The target was ribosome-binding factor A from Methylococcales.

Target sequence: MAREFGRNARVSSQMQKELATIFQRDVRDARLGFITINEVVVTKDLASAKIYVTVLNVDEQGKRDNVKRLNELSPIIRHELAKRMRLRHISELRFFYDDSFDTGMRVAELLRD

Starting nanobody, numbered sequentially along the chain: QVQLVESGGGSVQAGGSLRLSCAASGVISGIKRMGWFRQAPGKQREFVAAIRIRDDYTYYADSVKGRFTITRDNAKNTMYLQMDSLKPEDTAVYYCNAQKRVSAYLSTFYWGQGTQVTVSS

In silico complex, binder last:
Amino acid sequence: MAREFGRNARVSSQMQKELATIFQRDVRDARLGFITINEVVVTKDLASAKIYVTVLNVDEQGKRDNVKRLNELSPIIRHELAKRMRLRHISELRFFYDDSFDTGMRVAELLRD
Amino acid sequence: QVQLVESGGGSVQAGGSLRLSCAASGVISGIKRMGWFRQAPGKQREFVAAIRIRDDYTYYADSVKGRFTITRDNAKNTMYLQMDSLKPEDTAVYYCNAQKRVSAYLSTFYWGQGTQVTVSS
Repeated sequence: MAREFGRNARVSSQMQKELATIFQRDVRDARLGFITINEVVVTKDLASAKIYVTVLNVDEQGKRDNVKRLNELSPIIRHELAKRMRLRHISELRFFYDDSFDTGMRVAELLRD
Repeated sequence: QVQLVESGGGSVQAGGSLRLSCAASGVISGIKRMGWFRQAPGKQREFVAAIRIRDDYTYYADSVKGRFTITRDNAKNTMYLQMDSLKPEDTAVYYCNAQKRVSAYLSTFYWGQGTQVTVSS
């Protein structure tokens, strides 16, 4: 799946920062593995966001389970995000496993301590 | 938050060289890895090179091994990619990337804006 770049780069970058804070402070779920937030892609009209993640040391089922759980948490996460960014028109957050980084991500994961 | 700013992109003929720079600023504590990715038109973003911050261990994609060298200047919070023996296939937007651990169970990537590299035959 090709990702769009460009117009909302500042919003996407800020959203990625705020998501990290939300996961630290407001939304903690012991069933989630170690998540890396790779990229946030906000649609042109700022109505939705796609959030691409990877999960450390999981098999294919673990990838699916973690993404499913993240999407179950999406309404809570969206609510917290809207409060922090004043982007109340964002109606949907959707989490995806980032398969496009498979080779590079495996290397980066192995370099992690 | 971390900001990454790339520079050094441009056009060269095949066989030429370029050196990319990526300056990191902001709250840079907790960055564990920096690296370079690239994306050609119509293709997925792909890994190019990475350096682990604690010991400067380096890793390269097979397609660039022996031609590209990643280095870091800790005093300037700047990472470099020396690109030698450039090929038309290296044409892409090059993105600086940093991975920051933000808690015991979460990390996040930071991305630069990208710098264009064009290699003519």

All structures and effects on binding described here came from computational prediction, and none was measured in an experiment.

## Variant 1: L106M/F109Y

L106M/F109Y, in CDR3, was predicted to impair binding. The binder's L106 had packed against target A20, F23, I35 and I37, where a helix meets a strand, and methionine lost the A20 contact. Tyrosine at 109 kept phenylalanine's contacts and added target M105. A poorer fit at 106 may have been the cost, but neither mutation was tested alone. The starting design remained the template.

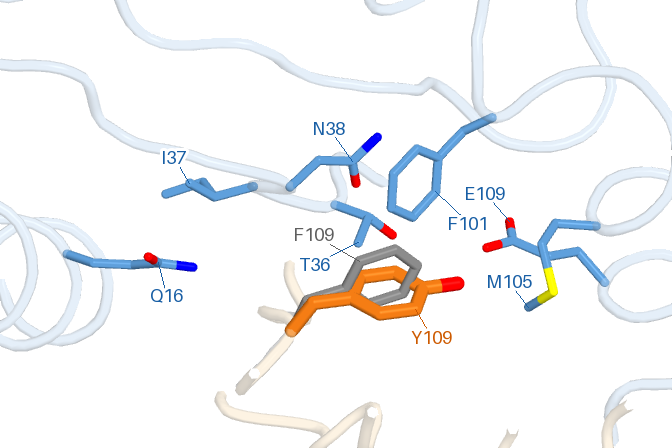
F109Y, with the old side chain gray, the new one orange and target residues, including T36, N38, F101 and M105, blue. Here and below, any dashes link polar atoms that lie close in one sampled model; some don't hold up in repeat predictions, and the text doesn't count them.

## Variant 2: S107A/F109I

The CDR3 pair S107A/F109I was predicted to improve binding and became the template. Alanine traded serine's hydrogen bond to target T36 for packing against it. Isoleucine lay on target T36, N38 and F101, as phenylalanine had. Both positions kept their backbone hydrogen bonds to the target strand. Compact, nonpolar side chains may have suited this strand-like pairing, though the gain could not be assigned to either one.

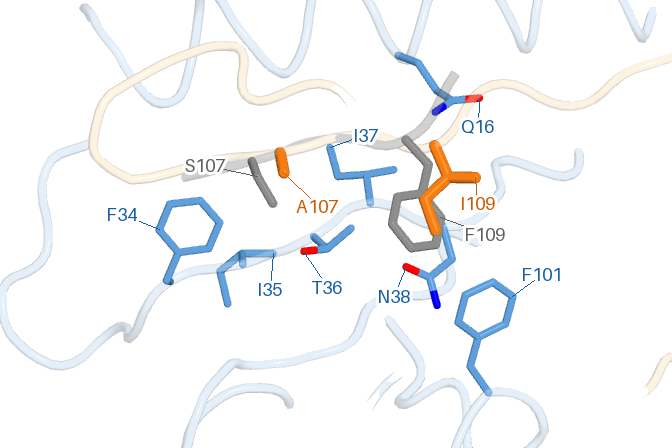
S107A and F109I with target Q16, F34 through N38, and F101.

## Variant 3: A104P

Predicted binding was essentially unchanged by A104P, which was not kept. Alanine and proline at this CDR3 position both only grazed target F34. Elsewhere, the binder's R33 and R52 gained nonpolar contacts and its Y57 lost one, with no net benefit.

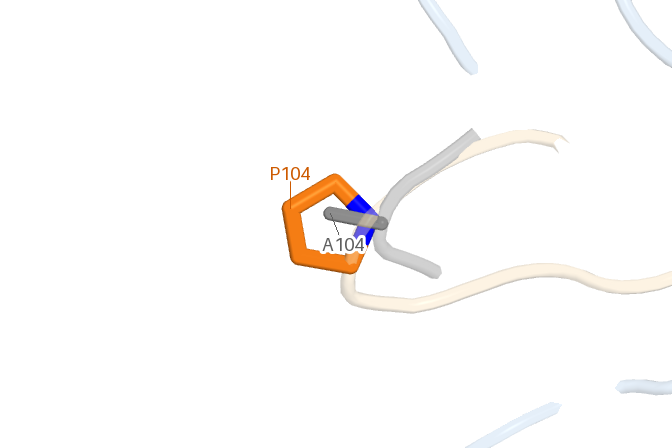
A104P, with no target residue near enough to be drawn.

## Variant 4: T108L

T108L, also in CDR3, was predicted to improve binding. Threonine had hydrogen-bonded to target Q16 and the backbone of target I37. Leucine gave up those bonds and packed against Q16, A20 and I37, bridging the helix and the strand. Covering this largely nonpolar patch was apparently worth more than the polar contacts. The mutation joined the template.

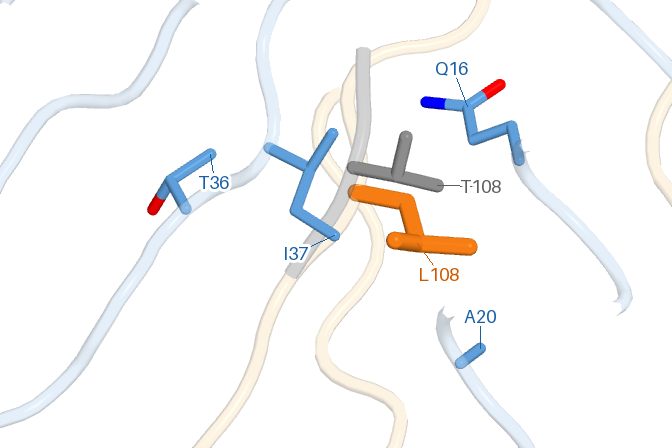
T108L with target Q16, A20, T36 and I37.

## Variant 5: Y105S

Y105S made little difference to predicted binding, and the template kept tyrosine. This CDR3 residue bonded backbone to backbone with target I35, which serine did equally well, so the ring appeared dispensable.

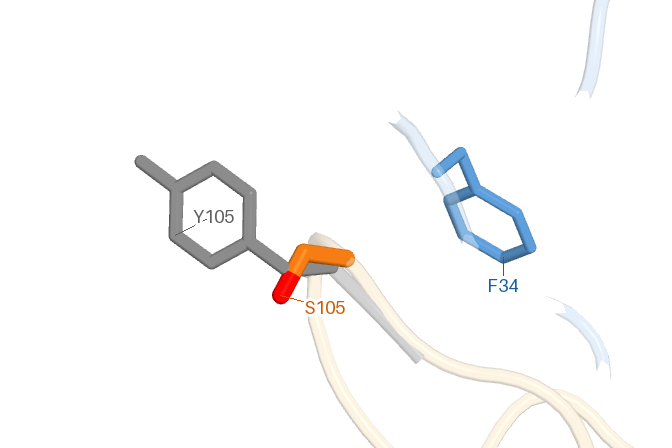
Y105S beside target F34.

## Variant 6: R54Y/Q99H/I109Y

Combining R54Y, Q99H and I109Y was predicted to impair binding, so none was kept. In CDR2, tyrosine lost R54's marginal contact with target D113. In CDR3, histidine retained Q99's hydrogen bond to target T36 but packed on target L111 instead of T36. Y109 made the same contacts as isoleucine. The contacts did not explain the decline, although tyrosine at 109 had also been part of the setback in variant 1.

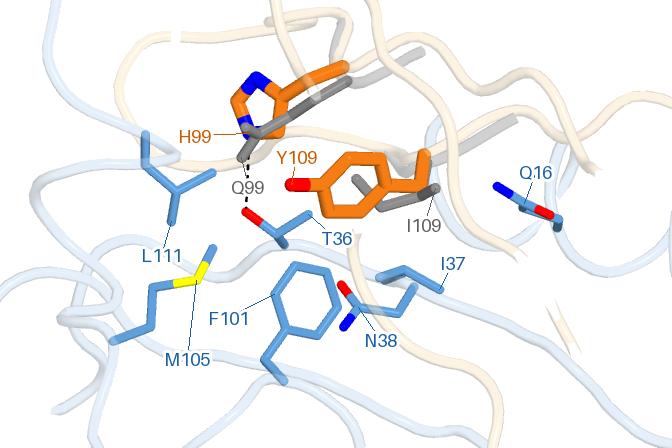
Q99H and I109Y with target T36, N38, F101, L111 and neighbors.

## Variant 7: Y57A

With Y57A, predicted binding stayed about level. Neither side chain at this CDR2 position held a consistent contact with the target, which probably explained the tolerance. The template was unchanged.

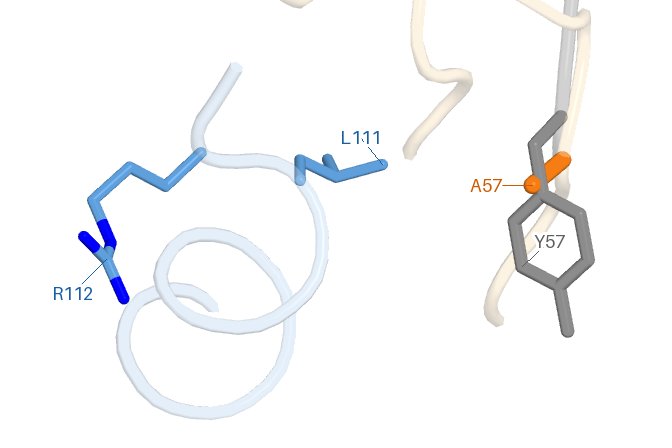
Y57A near target L111 and R112.

## Variant 8: I31V/Y105S

I31V/Y105S had no clear effect on predicted binding and was set aside. Position 31, in CDR1, made no lasting contact either way, and S105 again preserved the backbone bond to target I35. A new contact between framework Y95 and target F5 brought no evident advantage.

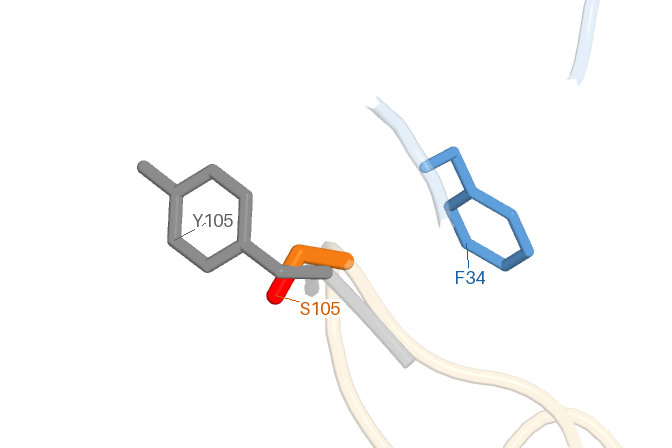
Y105S next to target F34.

## Variant 9: Y59L

The CDR2 mutation Y59L was predicted to be roughly neutral. Tyrosine had only brushed target M105, whereas leucine packed against target R106 and V107. Extra nonpolar contact here seemed insufficient to help, and tyrosine stayed.

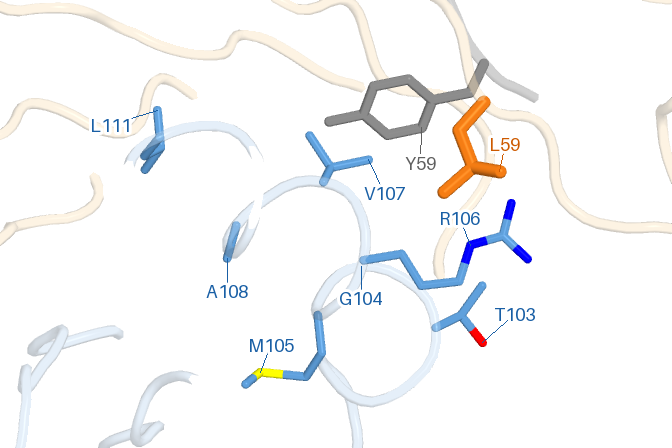
Y59L with target M105, R106, V107 and nearby residues.

## Variant 10: R52P

R52P, in CDR2, left predicted binding much as it was and was not adopted. Arginine had been at the fringe of target R112, and proline was similarly marginal at target E109. The binder's K32 and Q99 picked up contacts with the target's C-terminal segment, without an overall gain.

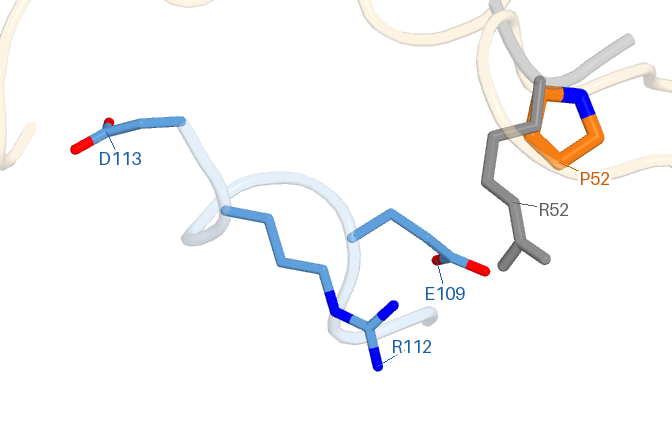
R52P with target E109, R112 and D113.

## Variant 11: R33A/Y59D/Q99L

R33A/Y59D/Q99L, spanning all three CDRs, was predicted to improve binding and became the template. The binder's R33 had packed on target M105, while alanine met target L110. D59 formed a salt bridge with target R106. L99 exchanged glutamine's contacts with target T36, including a hydrogen bond, for packing on target V107 and L111.

Nearby, the binder's K32 and A50 gained contacts with target L111 and L110, respectively, and its R52 formed a salt bridge with target E109. Together, the mutations seemed to give the target's C-terminal helix a nonpolar seat flanked by complementary charges, but their separate contributions were unresolved.

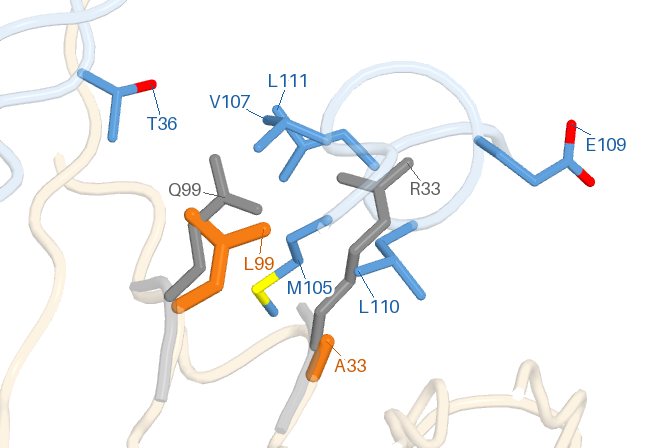
R33A and Q99L with target T36, M105, V107 and E109 through L111.

## Variant 12: A33M/Y57R/V102K

For A33M/Y57R/V102K, the model predicted impaired binding. Methionine reached target M105 as well as L110, R57 replaced packing on target E109 with a salt bridge, and K102 made a backbone hydrogen bond to target Q24. However, the binder's A50 lost target L110, and its Q1 and R54 also lost packing. The larger residue at 33 may have disturbed the helix's seat, though it was not tested alone. The template stood.

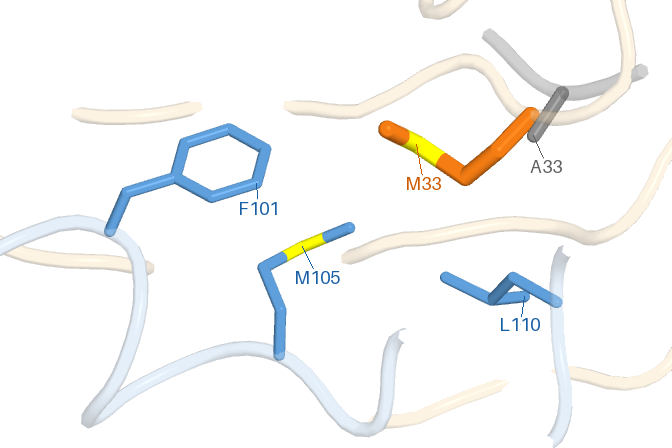
A33M with target F101, M105 and L110.

## Variant 13: L106F

On its own, L106F was predicted to impair binding, and leucine was retained. Phenylalanine still touched target F23 and I35 but lost A20 and I37. Since methionine had also lost A20, this hydrophobic site appeared to select for leucine's branched shape.

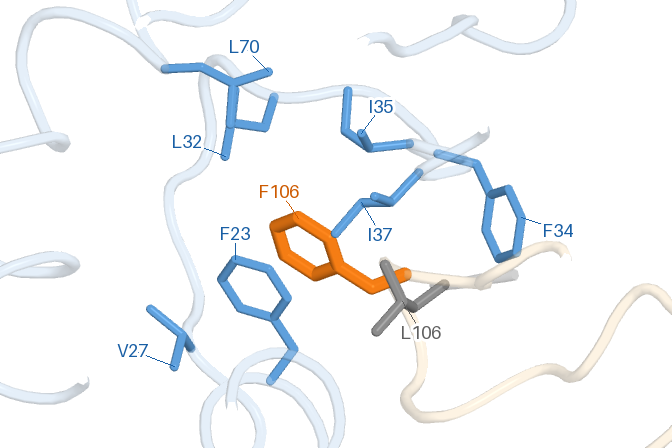
L106F among target F23, I35, I37 and neighbors.

## Variant 14: N97E/L99I

N97E/L99I, in CDR3, was predicted to impair binding severely and was discarded. N97 had sat at the edge of target F101 and M105. Glutamate packed on target V107, while I99 added target A108 to leucine's contacts. The pose shifted, separating the binder's A33 from target L110 and framework F37 from target F101. A charge against this nonpolar face may have been unfavorable, but isoleucine's different branching could also have contributed.

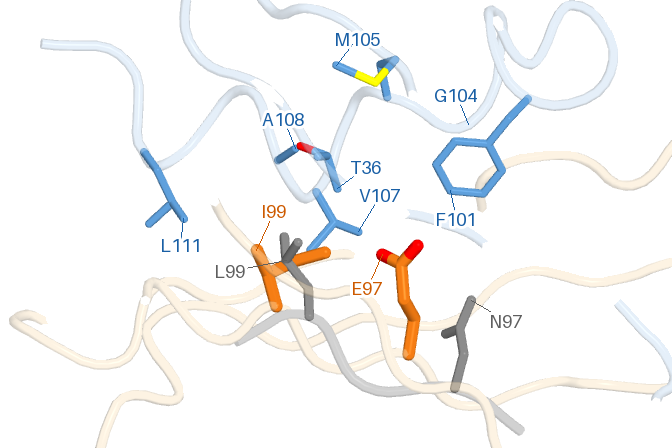
N97E and L99I with target F101, M105, V107, A108, L111 and neighbors.

## Variant 15: A33N/R52K/R101I

Binding was predicted to be impaired by A33N/R52K/R101I, and the template was retained. N33 still packed on target L110, and I101, in CDR3, on target F34. Lysine at 52 formed a salt bridge with target D113 in place of arginine's with E109. The binder's R54 lost its hydrogen bonds to the backbone of target R112 and D113, and framework F37 lost target M105. This rearrangement, or a polar amide against L110, may have been responsible.

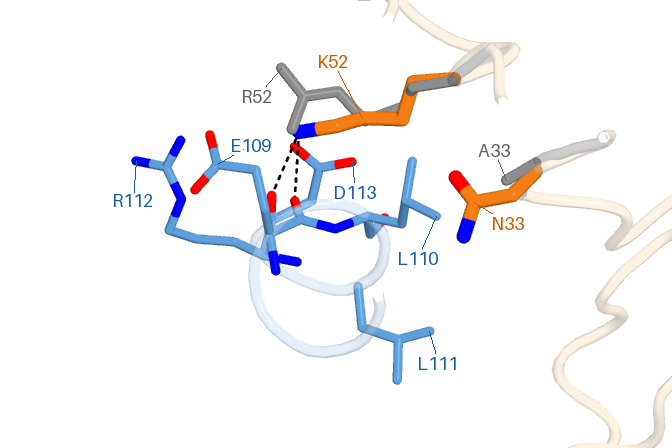
A33N and R52K with target E109 through D113.

## Variant 16: A33L/A50M/R52D

A33L/A50M/R52D was predicted to impair binding sharply and was not carried forward. All three original residues had packed on target L110, and R52 had also paired with target E109. The binder moved to a different pose, with the new residues on target H79, M50 also on P75, and D52 salt-bridged to K83. Added bulk around L110 and a negative charge facing E109 plausibly disfavored the earlier pose.

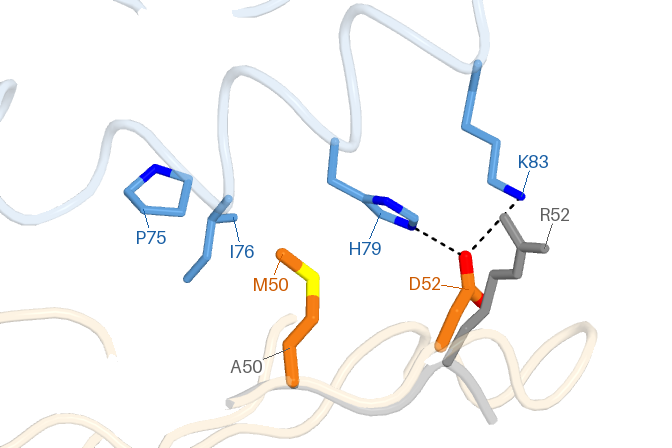
A50M and R52D with target P75, I76, H79 and K83, the old binder overlaid on the new pose.

## Variant 17: A50G/Y110F

A50G/Y110F was predicted to impair binding greatly, leaving the template in place. Without alanine's methyl group, position 50 scarcely reached target L110. In CDR3, phenylalanine lost tyrosine's faint contact with target Q16. The salt bridge from the binder's R52 to target E109 also disappeared, as did framework F37's packing on target M105. Glycine may have loosened the helix's seat, though Y110F could not be excluded as a cause.

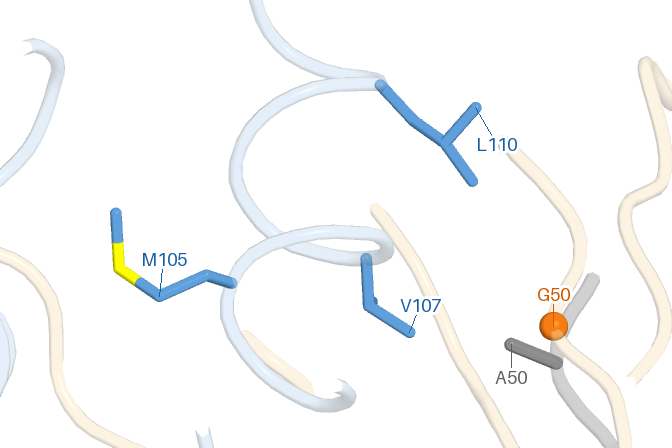
A50G with target M105, V107 and L110.

## Variant 18: D59P/A107L

The prediction for D59P/A107L was impaired binding, and neither mutation was kept. Proline removed the salt bridge to target R106. L107 preserved alanine's contacts and reached target L111, but the binder's L99 lost that same residue and its R52 lost the salt bridge to target E109. Lost charge pairing, competition for L111, or both could have accounted for the result.

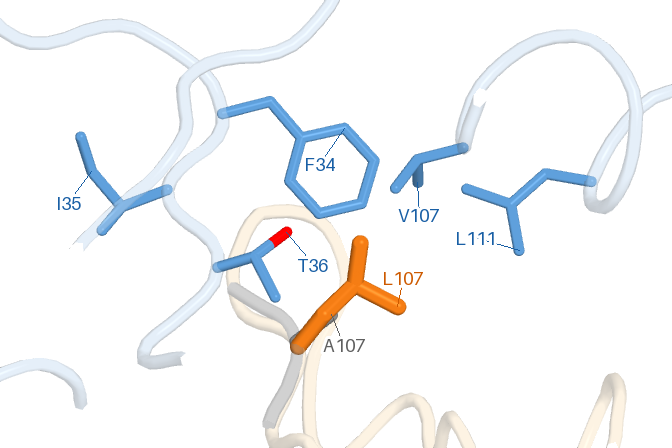
A107L with target F34, I35, T36, V107 and L111.

## The best design and what the target favored

Variant 11, carrying R33A/Y59D/Q99L/S107A/T108L/F109I, was the best overall. It had a confidently modelled interface and was predicted to bind far better than the starting nanobody.

Final sequence: QVQLVESGGGSVQAGGSLRLSCAASGVISGIKAMGWFRQAPGKQREFVAAIRIRDDYTDYADSVKGRFTITRDNAKNTMYLQMDSLKPEDTAVYYCNALKRVSAYLALIYWGQGTQVTVSS

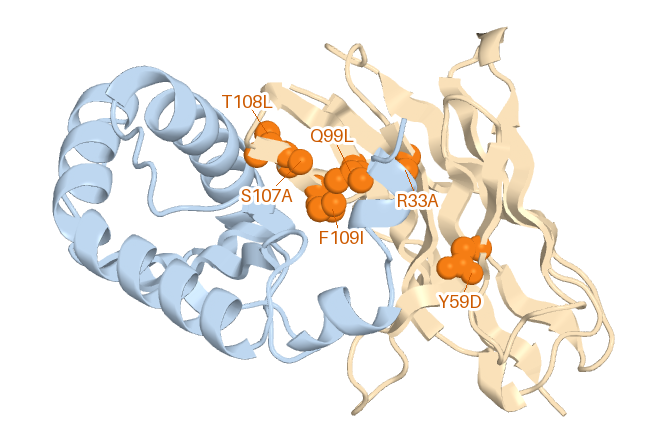
The final complex, with the target pale blue, the binder pale orange and the mutated side chains as orange spheres.

The predictions favored a CDR3 that paired with target I35 and I37 through the backbones of binder residues 105, 107 and 109. Along that stretch, they favored leucines at 106 and 108 on the hydrophobic patch around target A20 and I37, the two preferences supported by single mutations. Alanine at 107 and isoleucine at 109 were favored as a pair. Framework F37 and W111 packed on target F101, and framework R45 paired with target E39, but these were never varied.

At the target's C-terminal helix, the predictions favored alanines at binder positions 33 and 50 against L110, and leucine at 99 against V107 and L111. Around these, the binder's R52 and D59 complemented target E109 and R106. Binder positions 31, 57, 104 and 105 tolerated the substitutions tried on earlier templates.

The clearest thing to avoid was phenylalanine at binder position 106. On evidence from combined mutations only, the predictions also argued against methionine there, tyrosine at 109, larger residues at 33 or 107, glycine or methionine at 50, glutamate at 97, and breaking the salt bridges from 52 and 59.